# Editing a minibinder against ribosome recycling factor

The target is ribosome recycling factor from Candidatus Kaiserbacteria.

Target sequence: MSDYDFKQFDGRLTAAREWLSREYSGIRTGRAATAVLDSVSVSAYGSVMSLKQVANIGVEDARTLRVQPFDSSLLKDVERGVSASNLGLGISSDGVVVRVTFPELTSERRAEFIKIAKGKLEEARATMRVARDEARKDIQEKERASELTEDDKFQLLEEVQKKADAMNEECGKMFEKKEKEMSA

Starting binder: SDEREEEIAELANMFQMQADFDPDLDEDEALDLFERLIEDPDDEEAFNELRDLLEDELERLLDEFDDNQ

In silico complex, binder last:
Amino acid sequence: MSDYDFKQFDGRLTAAREWLSREYSGIRTGRAATAVLDSVSVSAYGSVMSLKQVANIGVEDARTLRVQPFDSSLLKDVERGVSASNLGLGISSDGVVVRVTFPELTSERRAEFIKIAKGKLEEARATMRVARDEARKDIQEKERASELTEDDKFQLLEEVQKKADAMNEECGKMFEKKEKEMSA
Amino acid sequence: SDEREEEIAELANMFQMQADFDPDLDEDEALDLFERLIEDPDDEEAFNELRDLLEDELERLLDEFDDNQ
């Protein structure tokens, strides 16, 4: 019978994955991207107002912002404001919203961001390797102290490796998804 | 100019991408510089400051993950 508690080991693997998830998260992408447009000037209601005052600015996808006027009659005013903003962004309208598009990254710039994303993956993997090695050491020490049989040790070491490999694969898939998003 | 506006658009995309990966990026300073460029795209001081802010910080991030050979 094995009474080895994997809680600490499982927690450390999950923490590394959750850290990587937050580092790849789009939480701040929406804020930084939309904030670029906040102070764009729009002629509305006979005065000059900021875009933020007259429209909801949201993220539609990795390179596209969706600008929804609070008042649908302002659509042309909003479009003109963004067009005159000097930001050089792509602009289109479907009659309901204005879409603002960032240019594609150059190949060089994209490679730099992929390198950074890969570096964060390797940090997560290093954390998981440390957790795995410490769990293996603990299991080996308990077998030497006769708290575990040799058969228990073998089974527990296999389980430690299996859990580490599964989490490592999951983090690798997270990176592949992020890499694909940056390449679109 | 159209060329300057294209350069500003590239910095805007660079900025929003970097913000994903870099909690230490001074986003408020960058946004202040974008406001200046919205008012005057030929503001060379604002453009150069924005470019340097983003490129210097990106270089720092890249160095963090570079192999030390």

Nothing here is measured: every structure and outcome is a prediction.

## Helices 1 and 3 of the binder

Should we expect F15M with F65W to leave binding intact, when binder F15 rests on target A32 and V36, and F65 on target I116, G119 and E123? No, predicted binding falls sharply, and the starting design remains the reference. M15 only grazes target A32, while W65 shifts to K115 and G119. Lost hydrophobic contact at either site could be responsible.

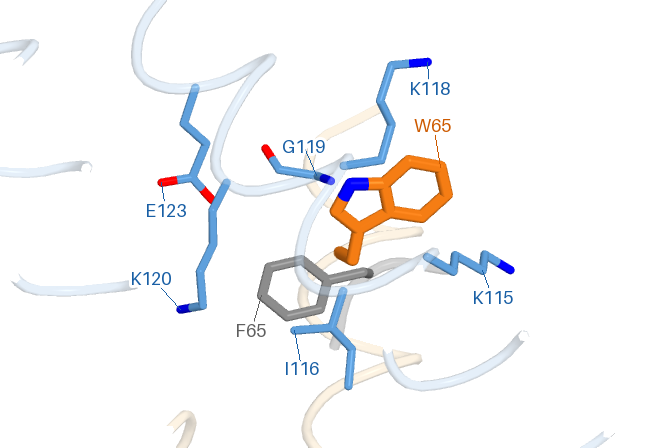
F65W near target K115, I116 and G119, with the old side chain gray, the new one orange and target residues blue. These views use one predicted model apiece and draw its polar contacts as dashes; the description keeps to bonds found in a majority of the models.

Is M14F bad news, given that binder M14 lies against target R109? Yes, the predicted loss is large. The candidate has no reliable modelled placement, so contacts cannot explain why.

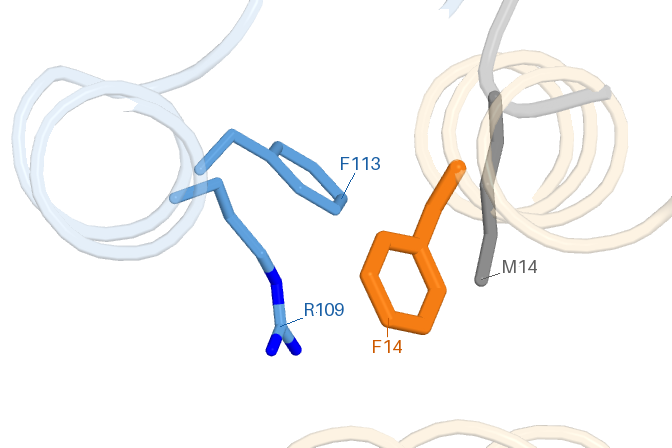
M14F beside target R109 and F113.

Is Q16V likely to strengthen binding, when binder Q16 touches target A33 and F102 and hydrogen-bonds to the A62 backbone? Yes, predicted binding improves, and this candidate becomes the reference. V16 nestles among target T29, A32, A33 and F102, its backbone bonding to T29. Binder D20 also gains hydrogen bonds to the target backbone. A compact nonpolar side chain probably lets this region sit closer.

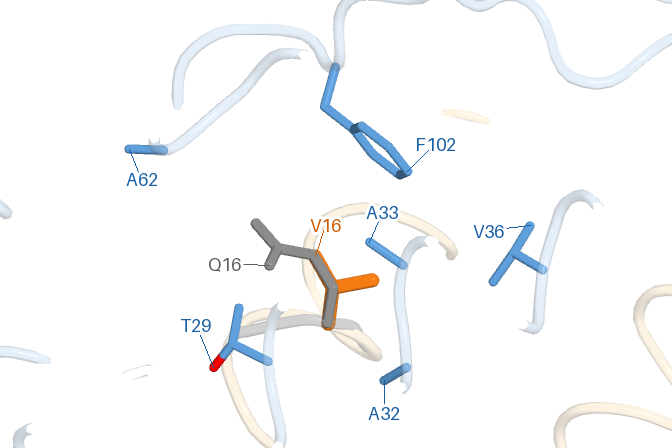
Q16V among target T29, A32, A33 and F102.

## The target's G26–T29 stretch and surrounding contacts

Should we expect D20F with F65D to change binding, when binder D20 hydrogen-bonds along target G26 to T29, and F65 touches target I116, G119 and K120? Yes, predicted binding is much worse. F20 lies against target Y24 to G26, T29 and K178 without those bonds, and D65 sits near the similarly charged target E123. Both lost bonding and repulsion are plausible causes.

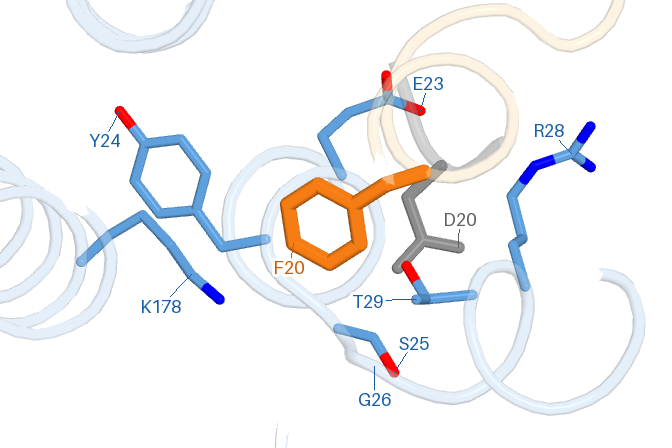
D20F near target Y24, G26, T29 and K178.

Does V16I with L62I spell trouble, with binder V16 against target T29, A32, A33 and F102, and L62 against target E112, K115 and I116? Yes, predicted binding suffers. Both isoleucines keep those neighbors, but the backbone bond to target T29 disappears, as does binder I8's contact with target L87. Slightly different shapes may disturb the fit.

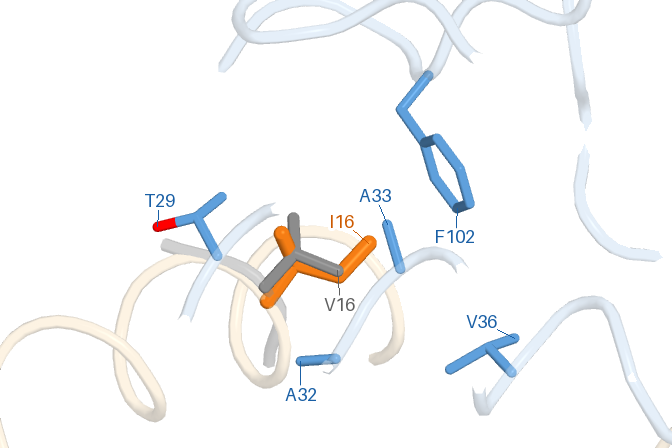
V16I among target T29, A32, A33 and F102.

Is I8L with D20K likely to help, where binder I8 touches target L87 and D20 bonds along target G26 to T29? No, it is predicted to weaken binding greatly. L8 still reaches target L87, but K20 merely touches T29. Lysine cannot accept hydrogen bonds as aspartate does, which may explain the loss, although its effect is not isolated.

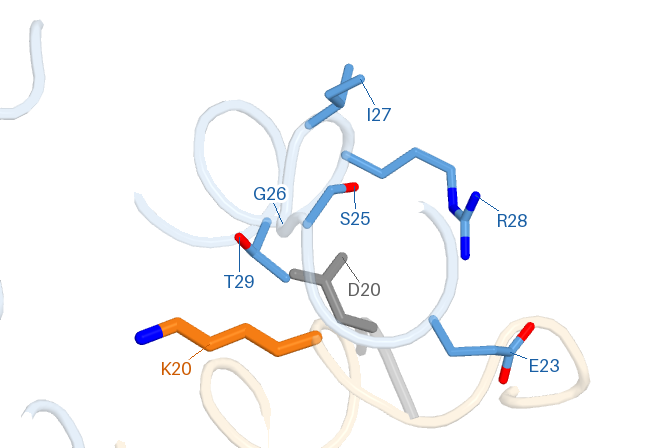
D20K beside target G26, I27, R28 and T29.

Would P41L with L62H leave binding intact, given that binder P41 meets target N86 and L62 meets target E112, K115 and I116? No, the computed outcome is far worse. The complex is too uncertain to read, though a loosened loop or a more polar residue against target I116 might contribute.

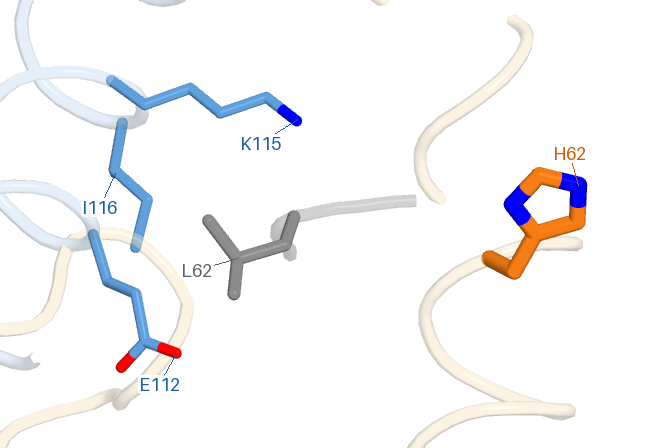
L62H laid onto the reference pose, near target E112, K115 and I116.

Is A12I with D20R bad news, when binder A12 touches target F102 and D20 bonds to the target's G26–T29 stretch? Yes, predicted binding drops steeply. I12 adds contact with target V36, L87 and L89. R20 abandons the stretch, forming a salt bridge with target E181 but approaching the positive K178. The new contacts apparently cannot offset the lost bonds, or I12 crowds its site.

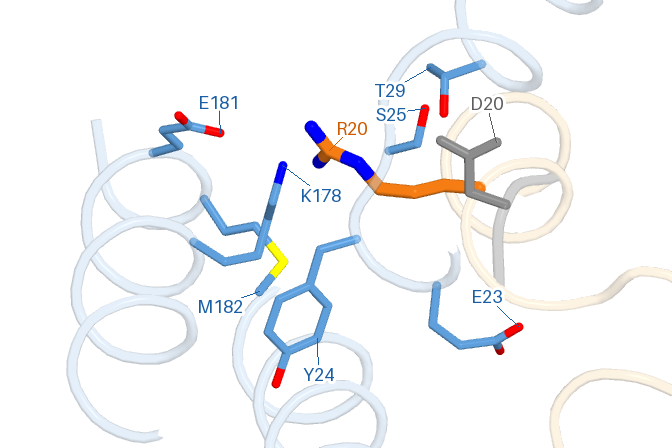
D20R near target T29, K178 and E181.

## Helix 1 and the target's loops

Is N13M with L25F likely to strengthen binding, when binder N13 touches target F102 and bonds to the P103 backbone, while L25 has no steady target contact? Yes, predicted binding rises, and both edits enter the reference. M13 spreads over target R63, F102, P103 and L105, and binder P23 gains contact with target R28. F25 still lacks a steady partner. Methionine's wider nonpolar contact is the likelier cause, but F25 could act indirectly.

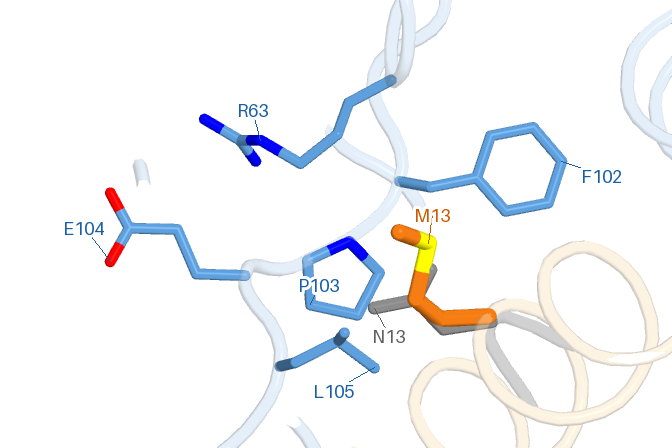
N13M against target R63, F102, P103 and L105.

Should we expect I8F with F34L to change binding, with binder I8 resting on target L87 and F34 just brushing it? Yes, for the worse, by prediction. F8 keeps target L87, and L34 skims V36. Binder D20, L31 and I38 each lose some target contact, suggesting a subtle shift in how the helices sit.

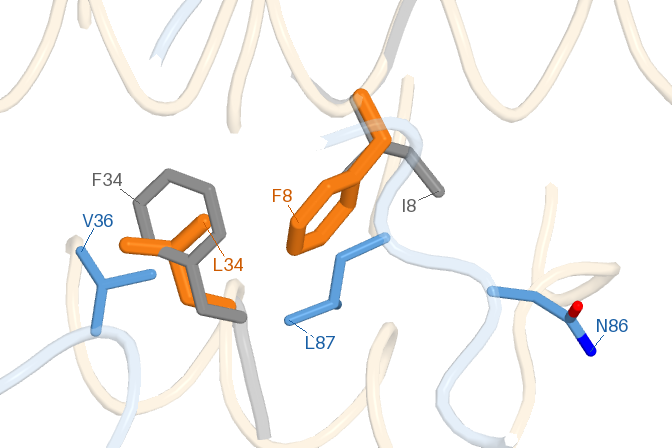
I8F and F34L near target V36, N86 and L87.

Does F15L with D20E hurt, when binder F15 covers target A32 and V36, and D20 bonds to target G26, R28 and T29? Yes, predicted binding declines. L15 hardly reaches target V36. E20 retains bonds to target R28 and T29 and pairs with K178, but loses G26. Keeping an acid may preserve some anchoring, while leucine seems too small to replace the ring.

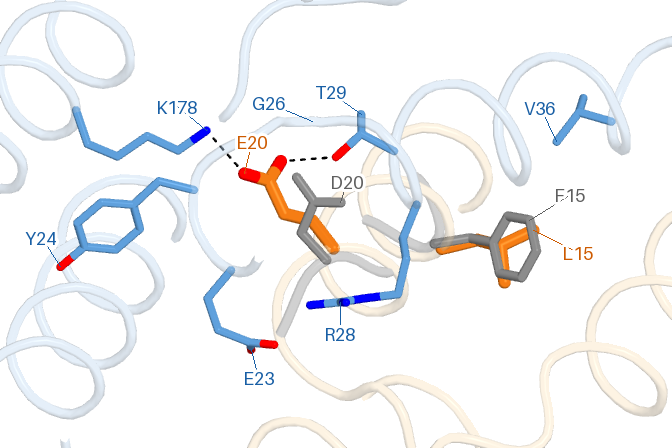
D20E and F15L near target R28, T29, V36 and K178.

Is E5K likely to help, where binder E5 leans on target N86? Probably not: predicted binding is about the same, and the reference stays. K5 keeps the contact and adds a hydrogen bond to target N86. This edge position seems tolerant of either charge.

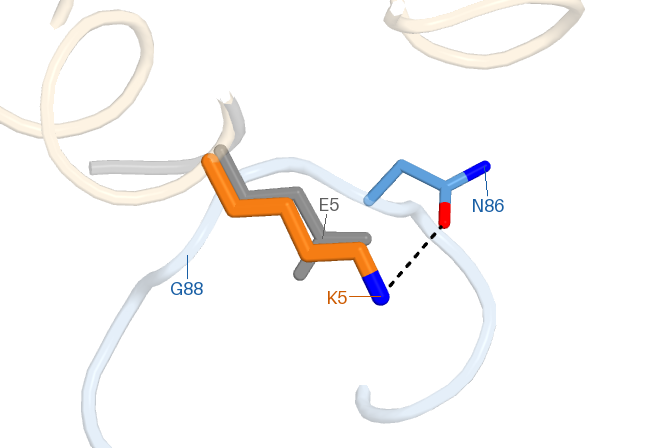
E5K beside target N86 and G88.

## The target's helix around F113 and I116

Should we expect F21L with F65A to change binding, when binder F21 touches target F113, I116, A117 and K120, and F65 now touches target K115, K118 and G119? Yes, predicted binding improves, and this candidate becomes the reference. L21 keeps those neighbors except A117, along with a backbone bond to target K120. A65 touches only target K115, while binder N68 gains a bond to the target's G119 backbone. Less bulk may let the helices settle together, though neither edit can be credited alone.

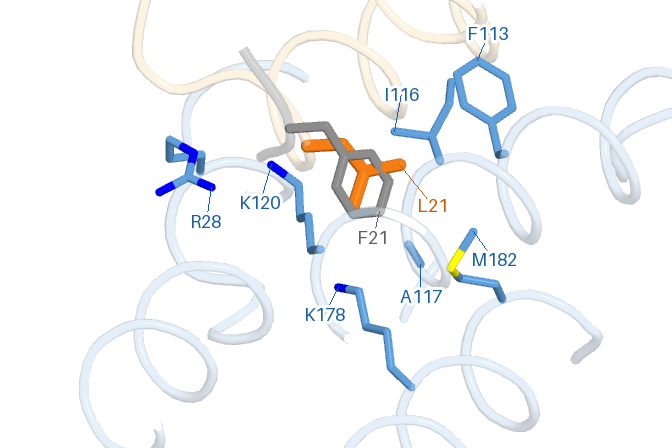
F21L beside target F113, I116, A117 and K120.

Is L21W with L58F bad news, with binder L21 against target F113, I116 and K120, and L58 against target R109, E112 and F113? Yes, binding is predicted to weaken. W21 reaches further, including target E23, Y24 and K178, and F58 adds target I116. However, binder E55 loses its salt bridge to target R109, and L62 leaves target K115. The larger rings may displace binder helix 3.

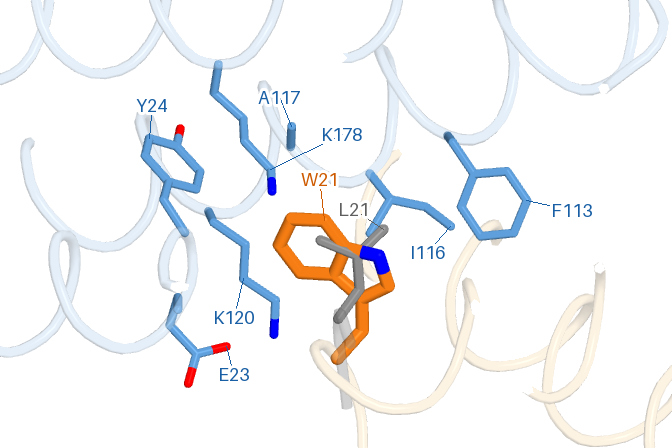
L21W among target Y24, F113, I116 and K178.

Is A9G with M14F likely to strengthen binding, when binder A9 touches target G88 and P103 and bonds backbone to backbone with L87, and M14 touches target R109? No, the prediction is neutral, so neither edit is kept. G9 retains only the backbone bond, while F14 touches target R109 and F113. M14F alone fared badly earlier, so its effect seems to depend on the rest of the binder.

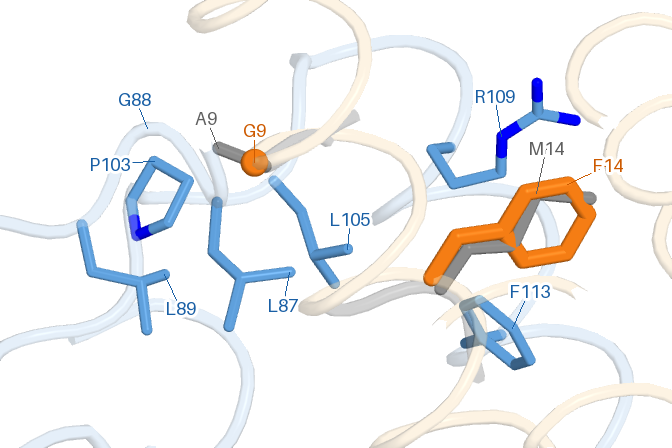
A9G and M14F near target L87, P103, R109 and F113.

## Binder helix 2 and the target's S85–L87 stretch

Would Q18V with I38T leave binding intact, when binder Q18 touches target F113, and I38 touches target S39, S85 and L87 with a backbone bond to N86? No, predicted binding deteriorates greatly. No dependable arrangement emerges, so the cause is unclear, although threonine offers less nonpolar surface than isoleucine.

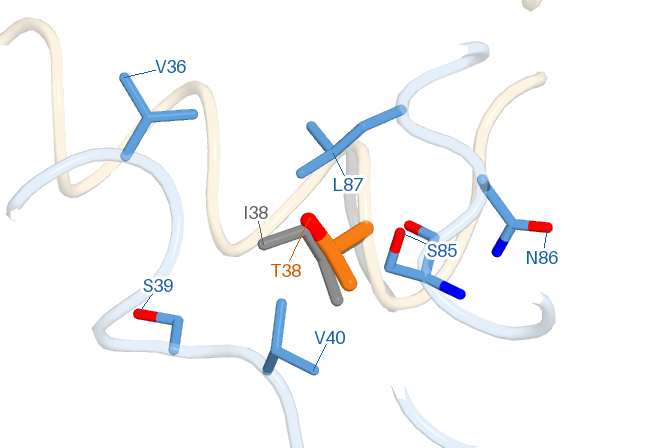
I38T laid onto the reference pose, near target S39, S85, N86 and L87.

Is I38W with N68E bad news, with binder I38 in that same niche and N68 bonding to target E123 and the G119 backbone? Yes, predicted binding is far weaker, with no trustworthy placement. Tryptophan might overfill the niche, and glutamate might repel target E123, but these are conjectures.

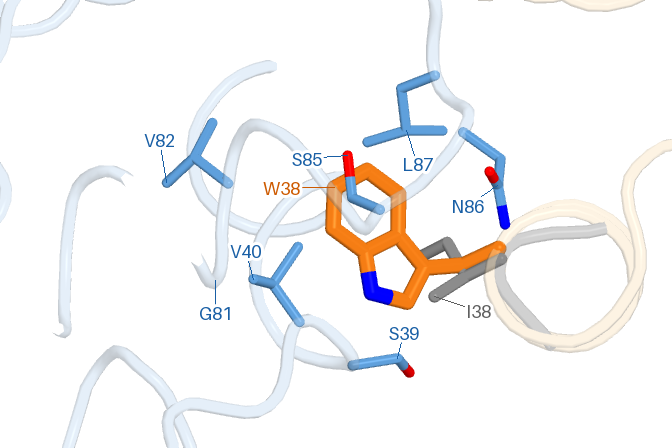
I38W laid onto the reference pose, near target S39, V40, S85 and L87.

## What the target wants

The best design carries N13M, Q16V, F21L, L25F and F65A. Its predicted binding is far better than the starting design's, and its interface is modelled with confidence.

Final binder: SDEREEEIAELAMMFVMQADLDPDFDEDEALDLFERLIEDPDDEEAFNELRDLLEDELERLLDEADDNQ

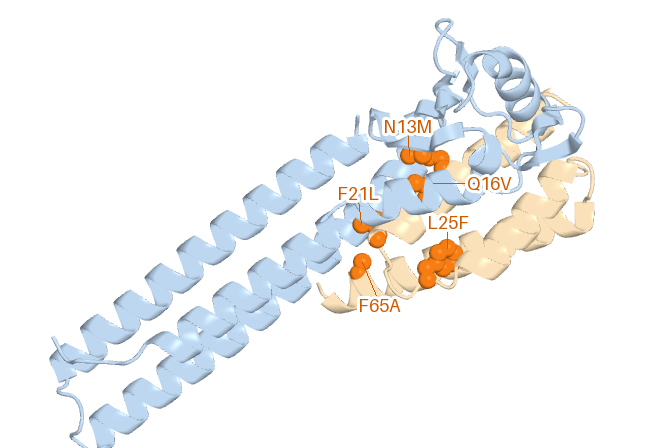
The final complex, with the target pale blue, the binder pale orange and side chains that differ from the start as orange spheres.

The predictions favor a well-fitted nonpolar face on binder helix 1: methionine at 13 over target F102 to L105, phenylalanine at 15 over target A32 and V36, valine at 16 beside target A33, and leucine at 21 against target F113 and I116. Only the valine's benefit is shown in isolation.

They also favor aspartate at binder position 20, bonding to target R28 and T29, and isoleucine at 8 and 38 against target L87. On binder helix 3, they favor leucines at 58 and 62, a small residue at 65, and N68 reaching target G119. Binder E55 and D66 complement the target's positive R109 and K115.

The predictions discourage aromatic or positive residues at binder position 20, tryptophan at 21 or 65, acids near target E123, and replacing F15 or I38, although all these warnings come from paired edits. Overall, they favor a snug fit and preserved hydrogen bonds over added bulk.